# Mutations in a minibinder against EngB

A protein surface that mixes charged and nonpolar side chains poses a chemical dilemma, since covering its oily parts risks stripping water from the charges beside them. The site studied here, on the probable bacterial GTP-binding protein EngB, was such a surface: several helices and a loop, bearing arginines and an aspartate among aromatic and aliphatic residues. All structures and binding outcomes were predicted by computation, and none was measured.

Target sequence: MKIVSADFVVSAHQPADFPRAKLPQIAFVGRSNVGKSSVINCLLQRKGLAKTSSSPGKTRGINFYRINNRYFFVDLPGYGFAKVSQQQRLNWRRLIEQYLANNSFLIGAVQILDSRLELTDNDLVMLRWLRHYQIPMIIIATKADKLSQNQLVSQLERLNRALSVQGFPEAIPFSAKTKLGQHQLWKAIQRLLKSEDNREKS

Starting 71-residue binder: MKFKVKKSSSGVFSPDRYGEQIVELSKQSGLSPEEVMEELGKQDDNNPFFFMPDDLKEEILEAAREFIKKQ

This is the structural model for those sequences.
Amino acid sequence: MKIVSADFVVSAHQPADFPRAKLPQIAFVGRSNVGKSSVINCLLQRKGLAKTSSSPGKTRGINFYRINNRYFFVDLPGYGFAKVSQQQRLNWRRLIEQYLANNSFLIGAVQILDSRLELTDNDLVMLRWLRHYQIPMIIIATKADKLSQNQLVSQLERLNRALSVQGFPEAIPFSAKTKLGQHQLWKAIQRLLKSEDNREKS
Amino acid sequence: MKFKVKKSSSGVFSPDRYGEQIVELSKQSGLSPEEVMEELGKQDDNNPFFFMPDDLKEEILEAAREFIKKQ
């Protein structure tokens, strides 16, 4: 994919903040600190466009990046935070549900997992949200460069077995550091964008 | 009231296991299974009930009802 432009547009904290542009959207979801910003920057071949929030007390929004003026990458706030207030968790849930529900521009989601870890219940709950709203999903297992070749094969087999039992697709091994899986992830994203073009003849 | 649930292990989500725990907590607290699930969603211990979709909640409640029938 040739990236001509990639621009941060808005950080949305409520539905009224969502961009008005009628462009296809690809969402990125995962646990806090899974490396979601690194995945986005790797795909876009940009340094620091998508940022990990390091500021305490910053409100967590949905970040929209417009790509080639033709589609959005949408960075959803991560789940599984340690030590957040009940109100912050409810606000997070409300925002995520409002974004996922009734969003005809959301054509797919990239679920980001850590290749070194087993699936958590929160990962599975997020996958169930995507299924519930019939959002096509691509699953990646990031930080694959942190494992030896034998460890990676073994861990992917475990991960893919757990995903298969739940009826989910296999994970693409990924590394933002080495760019492992970058091409495969782009091909999967491009399939979603191509399929949407065939459906949305306007 | 503070409830404890044992999270799934080995990456296999188990509605049956959560259903059994919900029944036990219901007996201990006097709350209905639905009320136990609601209280779990209010807790700040990062359990999954706070953002669980309704179809998954219903799977767990159905497992709880089946567990009750076996007792």

Each round mutated the parent, the best binder up to that point, and was judged against it.

## Round 1: lysine 4 to glutamate

In this variant, the predicted interaction with the target was weakened, and no reliable complex emerged. The binder's Lys4, in a loop, had made no persistent target contact, so contacts did not explain the cost of reversing its charge.

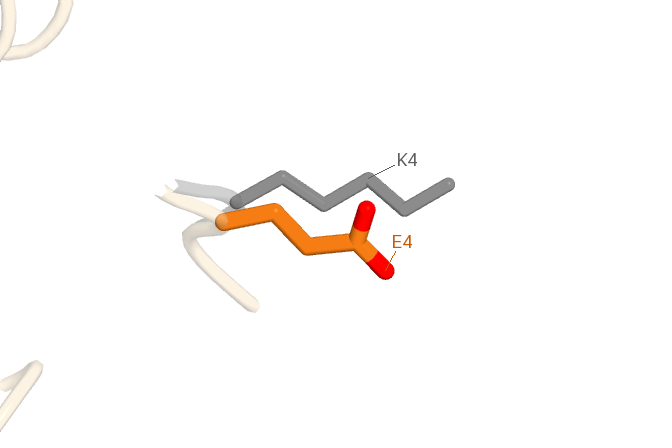
Lysine 4 to glutamate, with the old side chain gray and the new one orange; target residues, blue elsewhere, are too distant to appear. Only one of the repeated predictions is pictured each time, with dashes for its possible hydrogen bonds; a bond that most other predictions lack is treated as absent in the text.

## Round 2: asparagine 46 to aspartate

With aspartate at this loop position, predicted binding held. Asn46 had rested against the target's Gly80, whereas Asp46 hydrogen-bonded to its Asn122. The binder's Phe13 lost a backbone hydrogen bond to target Gln166, perhaps offsetting that gain. The parent was retained.

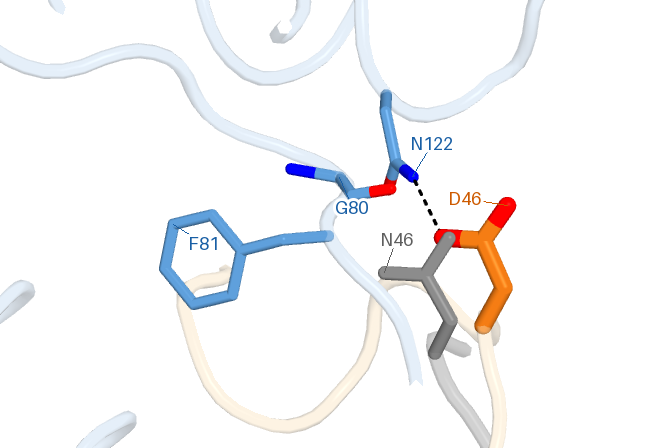
Asparagine 46 to aspartate, with target Gly80, Phe81 and Asn122.

## Round 3: valine 12 to asparagine, aspartate 55 to tyrosine

These mutations yielded a much tighter predicted binder, which became the parent. In the binder's third helix, Asp55 had formed a salt bridge with target Arg128. Tyr55 instead lay against target Trp129 and His132 and hydrogen-bonded to the backbone of Arg128 and Trp129, a role suited to an aromatic ring bearing a hydroxyl.

Asn12, in a loop, only grazed target Gln166, where valine had made no lasting contact. Nearby, binder Gly11 gained a backbone hydrogen bond to Gln166, and Phe13 reached target Val125 and Arg128, although binder residues 50, 51 and 53 lost some packing. Tyrosine seemed the likelier contributor, but neither mutation was tested alone.

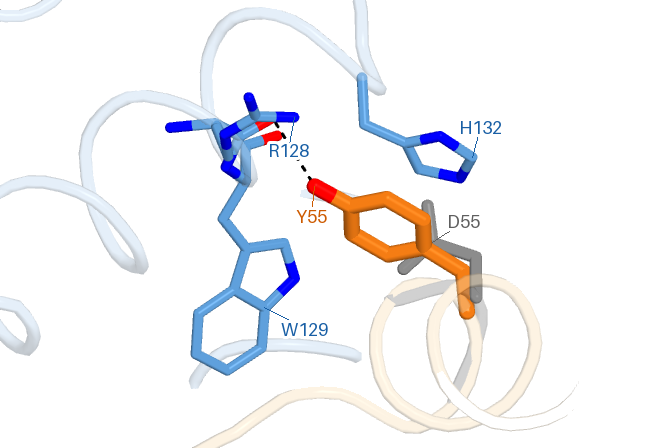
Aspartate 55 to tyrosine, with the old binder superposed on the new pose beside target Arg128, Trp129 and His132.

## Round 4: asparagine 12 to valine, asparagine 46 to tyrosine, tyrosine 55 to aspartate

These substitutions greatly reduced predicted affinity. Two reversed the previous round, removing the Tyr55 interactions and the gains at binder Gly11 and Phe13. Tyr46 engaged target Gly80 but gave up the hydrogen bonds that Asn46 made to target Asn122 in this parent. Its effect could not be separated from the reversions.

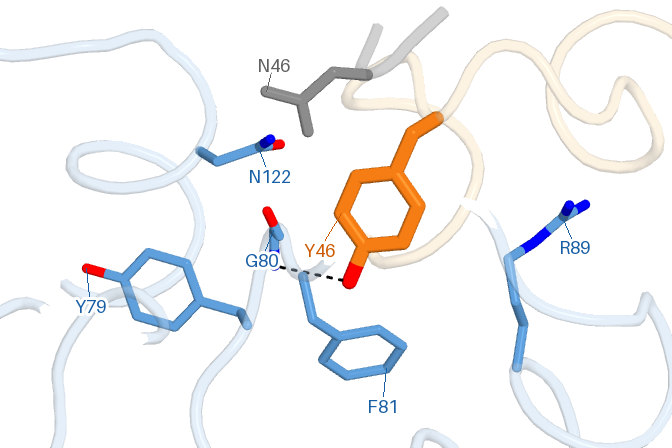
Asparagine 46 to tyrosine, with target Gly80, Phe81 and Asn122.

## Round 5: serine 10 to glutamine

In the glutamine variant, the modelled interaction was strengthened, and the mutation was carried forward. Ser10, in a loop, had brushed target Ala162, and Gln10 also brushed Val165. Such marginal contacts did little to explain the gain.

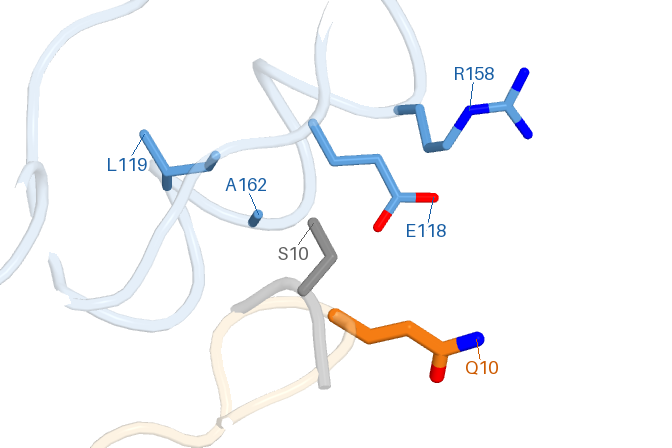
Serine 10 to glutamine, with target Leu119, Arg158 and Ala162.

## Round 6: phenylalanine 51 to methionine

With methionine at this loop position, computed binding held, and the parent stayed. Phe51 had sat against target Tyr79, Gly80, Phe81 and Trp92. Met51 kept Tyr79 and Trp92 but traded the others for Asn122, Val125 and Met126, while binder Tyr55 lost its hold on target Trp129. A flexible nonpolar chain apparently served this pocket about as well as a ring.

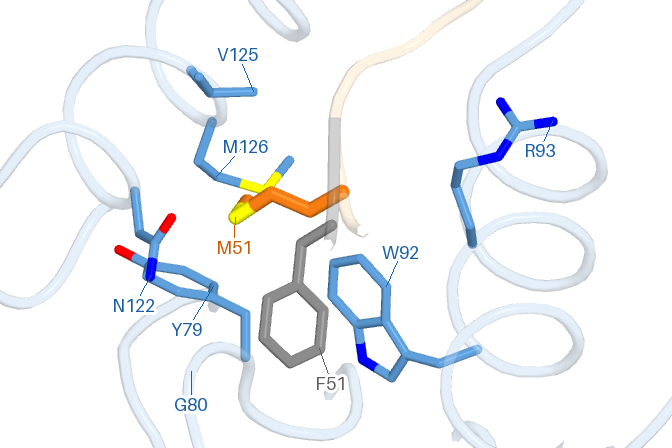
Phenylalanine 51 to methionine, with target Tyr79, Trp92, Val125 and Met126.

## Round 7: lysine 42 to arginine, proline 53 to tyrosine, glutamate 59 to arginine

This combination yielded a far looser predicted binder, with no dependable placement on the target. Lys42 had contacted target Gln86, Pro53 had lain against Trp129, and Glu59 had skirted Arg128. Losing the rigid proline or bringing positive charge near Arg128 could each have contributed.

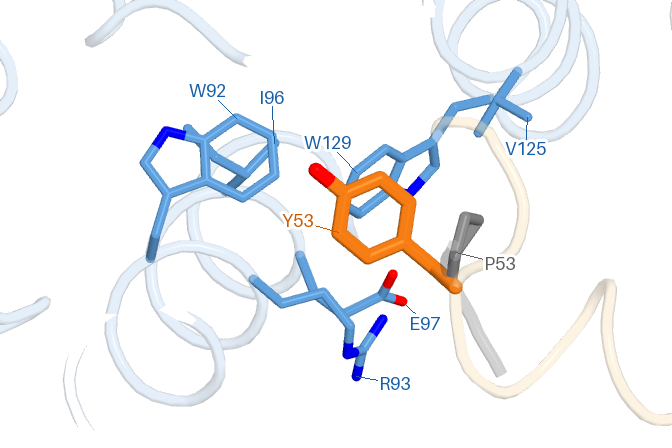
Proline 53 to tyrosine, with the variant superposed on the earlier pose beside target Arg93, Val125 and Trp129.

## Round 8: methionine 52 to glutamine

This substitution sharply reduced predicted affinity and left the binding mode uncertain. Met52, in a loop, had covered target Val125. Glutamine is similar in length but polar, so the result suggested a need for nonpolar character here, whether for that contact or for the loop's shape.

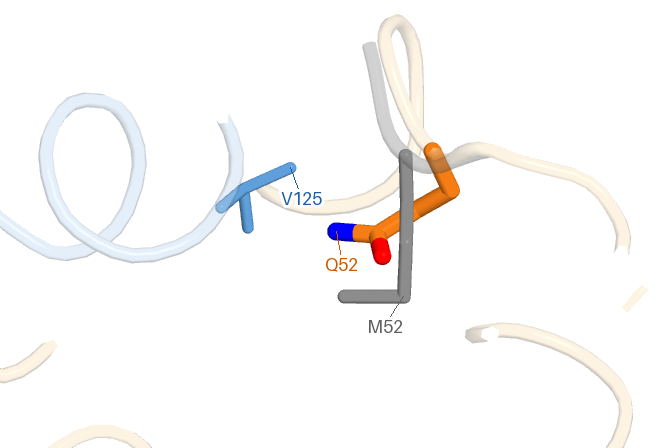
Methionine 52 to glutamine, with target Val125.

## Round 9: glutamine 10 to arginine, phenylalanine 51 to arginine, proline 53 to tyrosine

In this variant, the predicted interaction was greatly weakened, and no credible complex formed. Gln10 had been peripheral, but Phe51 and Pro53 had met the target's aromatic residues. Arginine plausibly suited the nonpolar pocket poorly, although the Tyr53 shared with round 7 was also suspect.

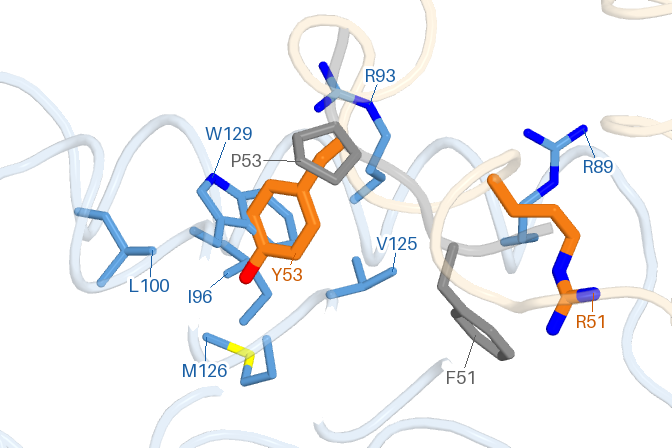
Proline 53 to tyrosine and phenylalanine 51 to arginine, superposed on the earlier pose beside target Arg89, Arg93 and Trp129.

## Round 10: glycine 11 to threonine, phenylalanine 51 to glutamate, aspartate 54 to glutamate

With these mutations, computed binding worsened markedly. Thr11 lost glycine's backbone hydrogen bond to target Gln166. Glu51 still met target Tyr79 and Trp92 and hydrogen-bonded to the Gly80 backbone, but burying a carboxylate there was probably costly. Glu54, in the third helix, turned a glancing contact with target Arg93 into a salt bridge, which did not compensate.

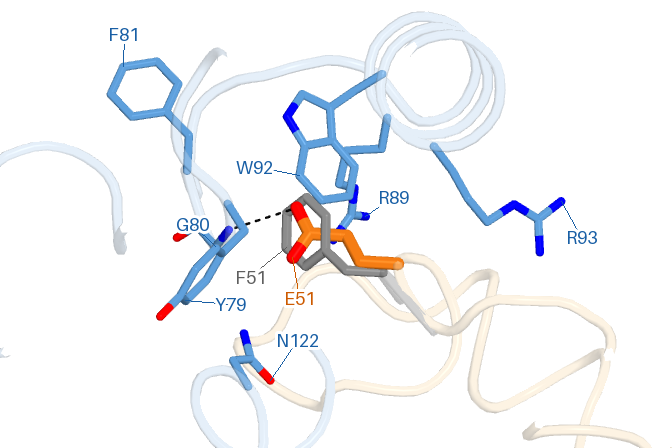
Phenylalanine 51 to glutamate, with target Tyr79, Gly80 and Trp92.

## Round 11: phenylalanine 51 to glutamine, aspartate 54 to glutamate

This pair yielded a much looser predicted binder. Gln51 made the same contacts as Glu51, and Glu54 again paired with target Arg93. Because Gly11 was intact and glutamine is uncharged, polarity at position 51 was a plausible common cause, though Glu54 could not be excluded.

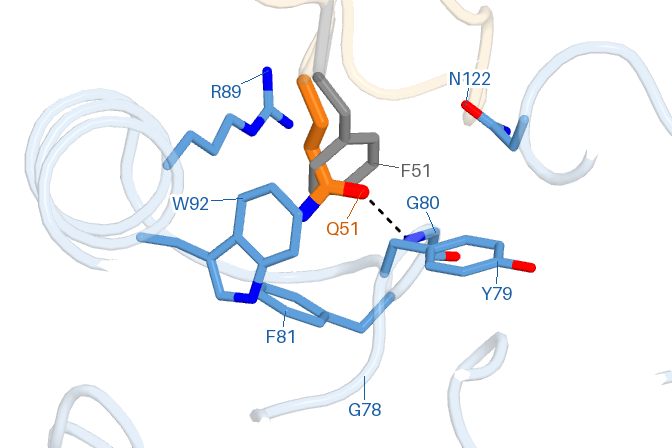
Phenylalanine 51 to glutamine, with target Tyr79, Gly80 and Trp92.

## Round 12: glycine 41 to serine, asparagine 47 to lysine, tyrosine 55 to glutamate

These substitutions severely reduced predicted affinity, leaving no trustworthy pose. Gly41, in the second helix, had made a backbone hydrogen bond to target Arg89, and Asn47 had grazed Asn122. Removing the Tyr55 ring from target Trp129 and His132 was a plausible cause, consistent with round 4 but again not isolated.

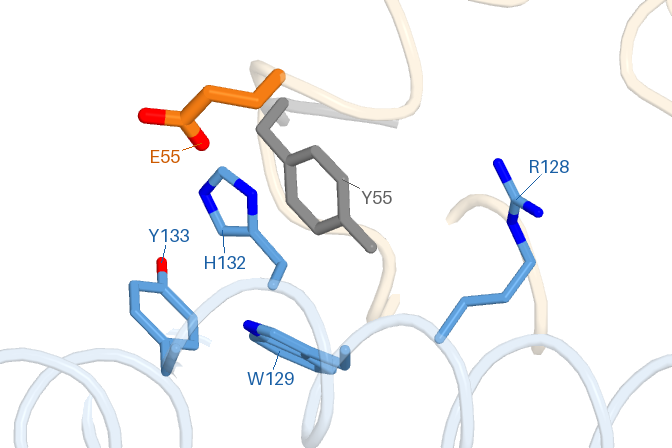
Tyrosine 55 to glutamate, with target Arg128, Trp129 and His132.

## Round 13: lysine 42 to methionine, glutamate 59 to aspartate

In this variant, the modelled interaction was weakened. Met42 preserved the contact with target Gln86, while the shorter Asp59 no longer reached Arg128. Elsewhere, binder Tyr18 lost its packing against target Asp121, and binder Met52 against target Val125, suggesting a wider shift.

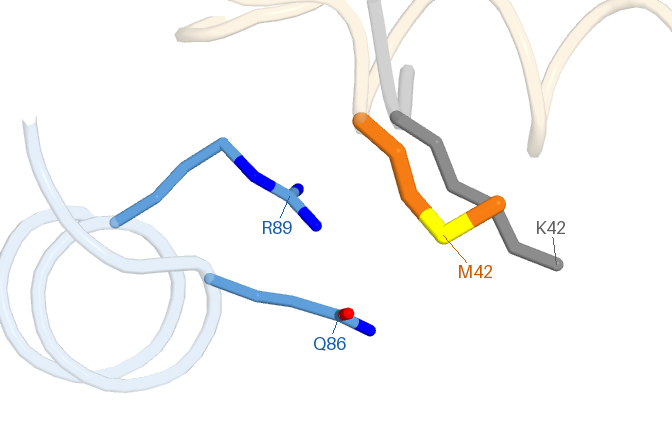
Lysine 42 to methionine, with target Gln86 and Arg89.

## Round 14: aspartate 44 to glutamine, aspartate 54 to isoleucine

With both aspartates replaced, predicted binding worsened. Asp44, in a loop, had hydrogen-bonded to the backbone of target Lys83, whereas Gln44 merely brushed Val84. Ile54 lost the slight contact with target Arg93, and binder Tyr18, Asn46 and Phe51 also shed contacts. Removing negative charge beside a basic surface may have contributed.

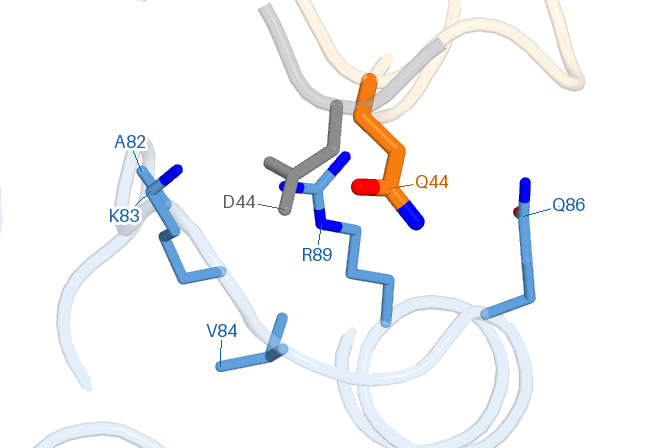
Aspartate 44 to glutamine, with target Lys83, Val84 and Arg89.

## Round 15: proline 15 to leucine

Leucine at this first-helix position yielded a looser predicted binder. Both residues only skimmed target Arg128, but binder Met52 lost contact with target Val125. Proline's value may therefore have lain in shaping the binder.

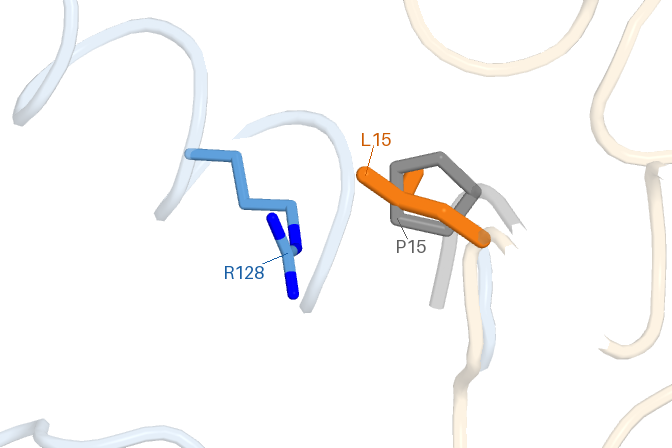
Proline 15 to leucine, with target Arg128.

## Round 16: glutamine 10 to glycine, phenylalanine 50 to glutamine, phenylalanine 51 to methionine

These substitutions enhanced predicted affinity and were carried forward. Gly10 stayed as marginal as glutamine, and Met51 repeated its round 6 contacts. Gln50 still lay against target Arg89 but lost phenylalanine's backbone hydrogen bond to it and the contact with Val84. Meanwhile, binder Asp44 exchanged its bond to target Lys83 for a salt bridge with Arg89. Since methionine alone had been neutral, the gain presumably required Gly10, Gln50 or both.

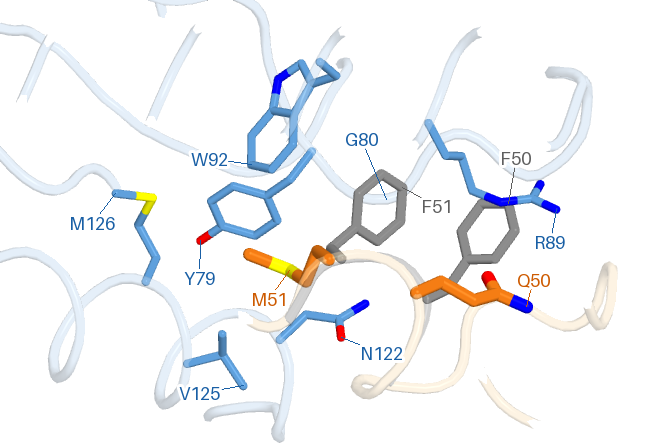
Phenylalanine 51 to methionine and phenylalanine 50 to glutamine, with target Tyr79, Arg89, Trp92 and Val125.

## Round 17: lysine 42 to asparagine, glutamine 43 to histidine

In this variant, the predicted interaction was weakened. Asn42 kept lysine's contact with target Gln86 and added a backbone hydrogen bond. His43 made another to target Arg89, which Gln43 had only grazed. These added contacts left the decline unexplained.

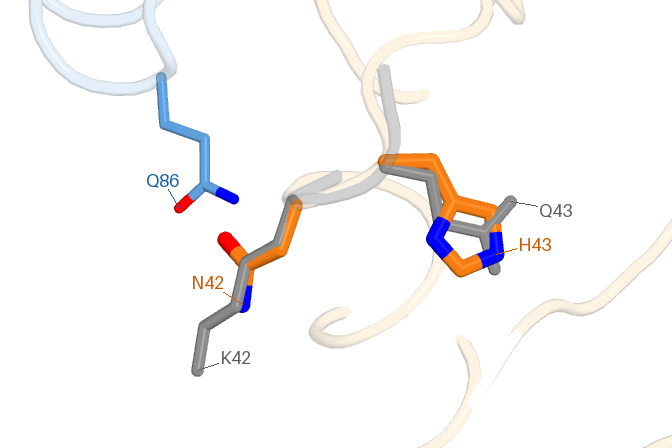
Lysine 42 to asparagine and glutamine 43 to histidine, with target Gln86.

## What the target asks of a binder

The round 16 design was the best overall, with a confidently modelled interface and far stronger predicted binding than the starting binder. It carried Gly10, Asn12, Gln50, Met51 and Tyr55.

Final sequence: MKFKVKKSSGGNFSPDRYGEQIVELSKQSGLSPEEVMEELGKQDDNNPFQMMPDYLKEEILEAAREFIKKQ

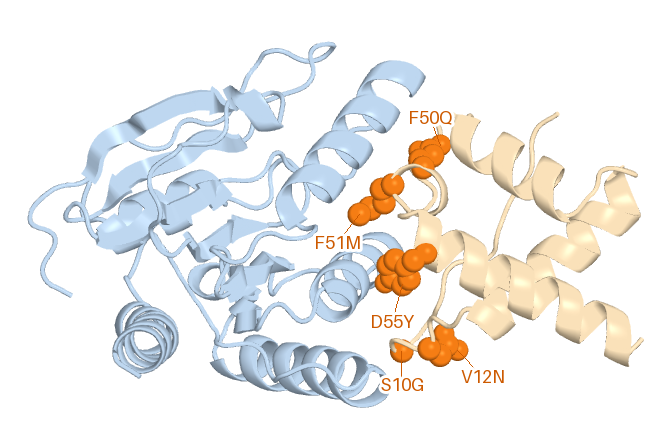
The final complex, with the target pale blue, the binder pale orange and side chains that differ from the start as orange spheres.

The predictions favored a nonpolar center: methionine or phenylalanine at binder position 51 against target Tyr79 and Trp92, Met52 over target Val125, and Pro53 and Tyr55 against target Trp129. Binder Phe13 extended this cover across target Leu124, Val125 and Arg128.

Around that center, the favored design used polar contacts, most never tested alone. Binder Ser8 and Tyr18 bonded to target Asp121, the Gly11 and Phe13 backbones to target Gln166, Asn46 to target Gly80 and Asn122, and Asp44 to target Arg89.

The predictions disfavored glutamine at binder position 52 and the replacements tried for Lys4 and Pro15. They also disfavored variants with polar or charged residues at 51, tyrosine at 53 or acids at 55, although those changes always came with others. An added salt bridge or hydrogen bond did not by itself signal tighter predicted binding.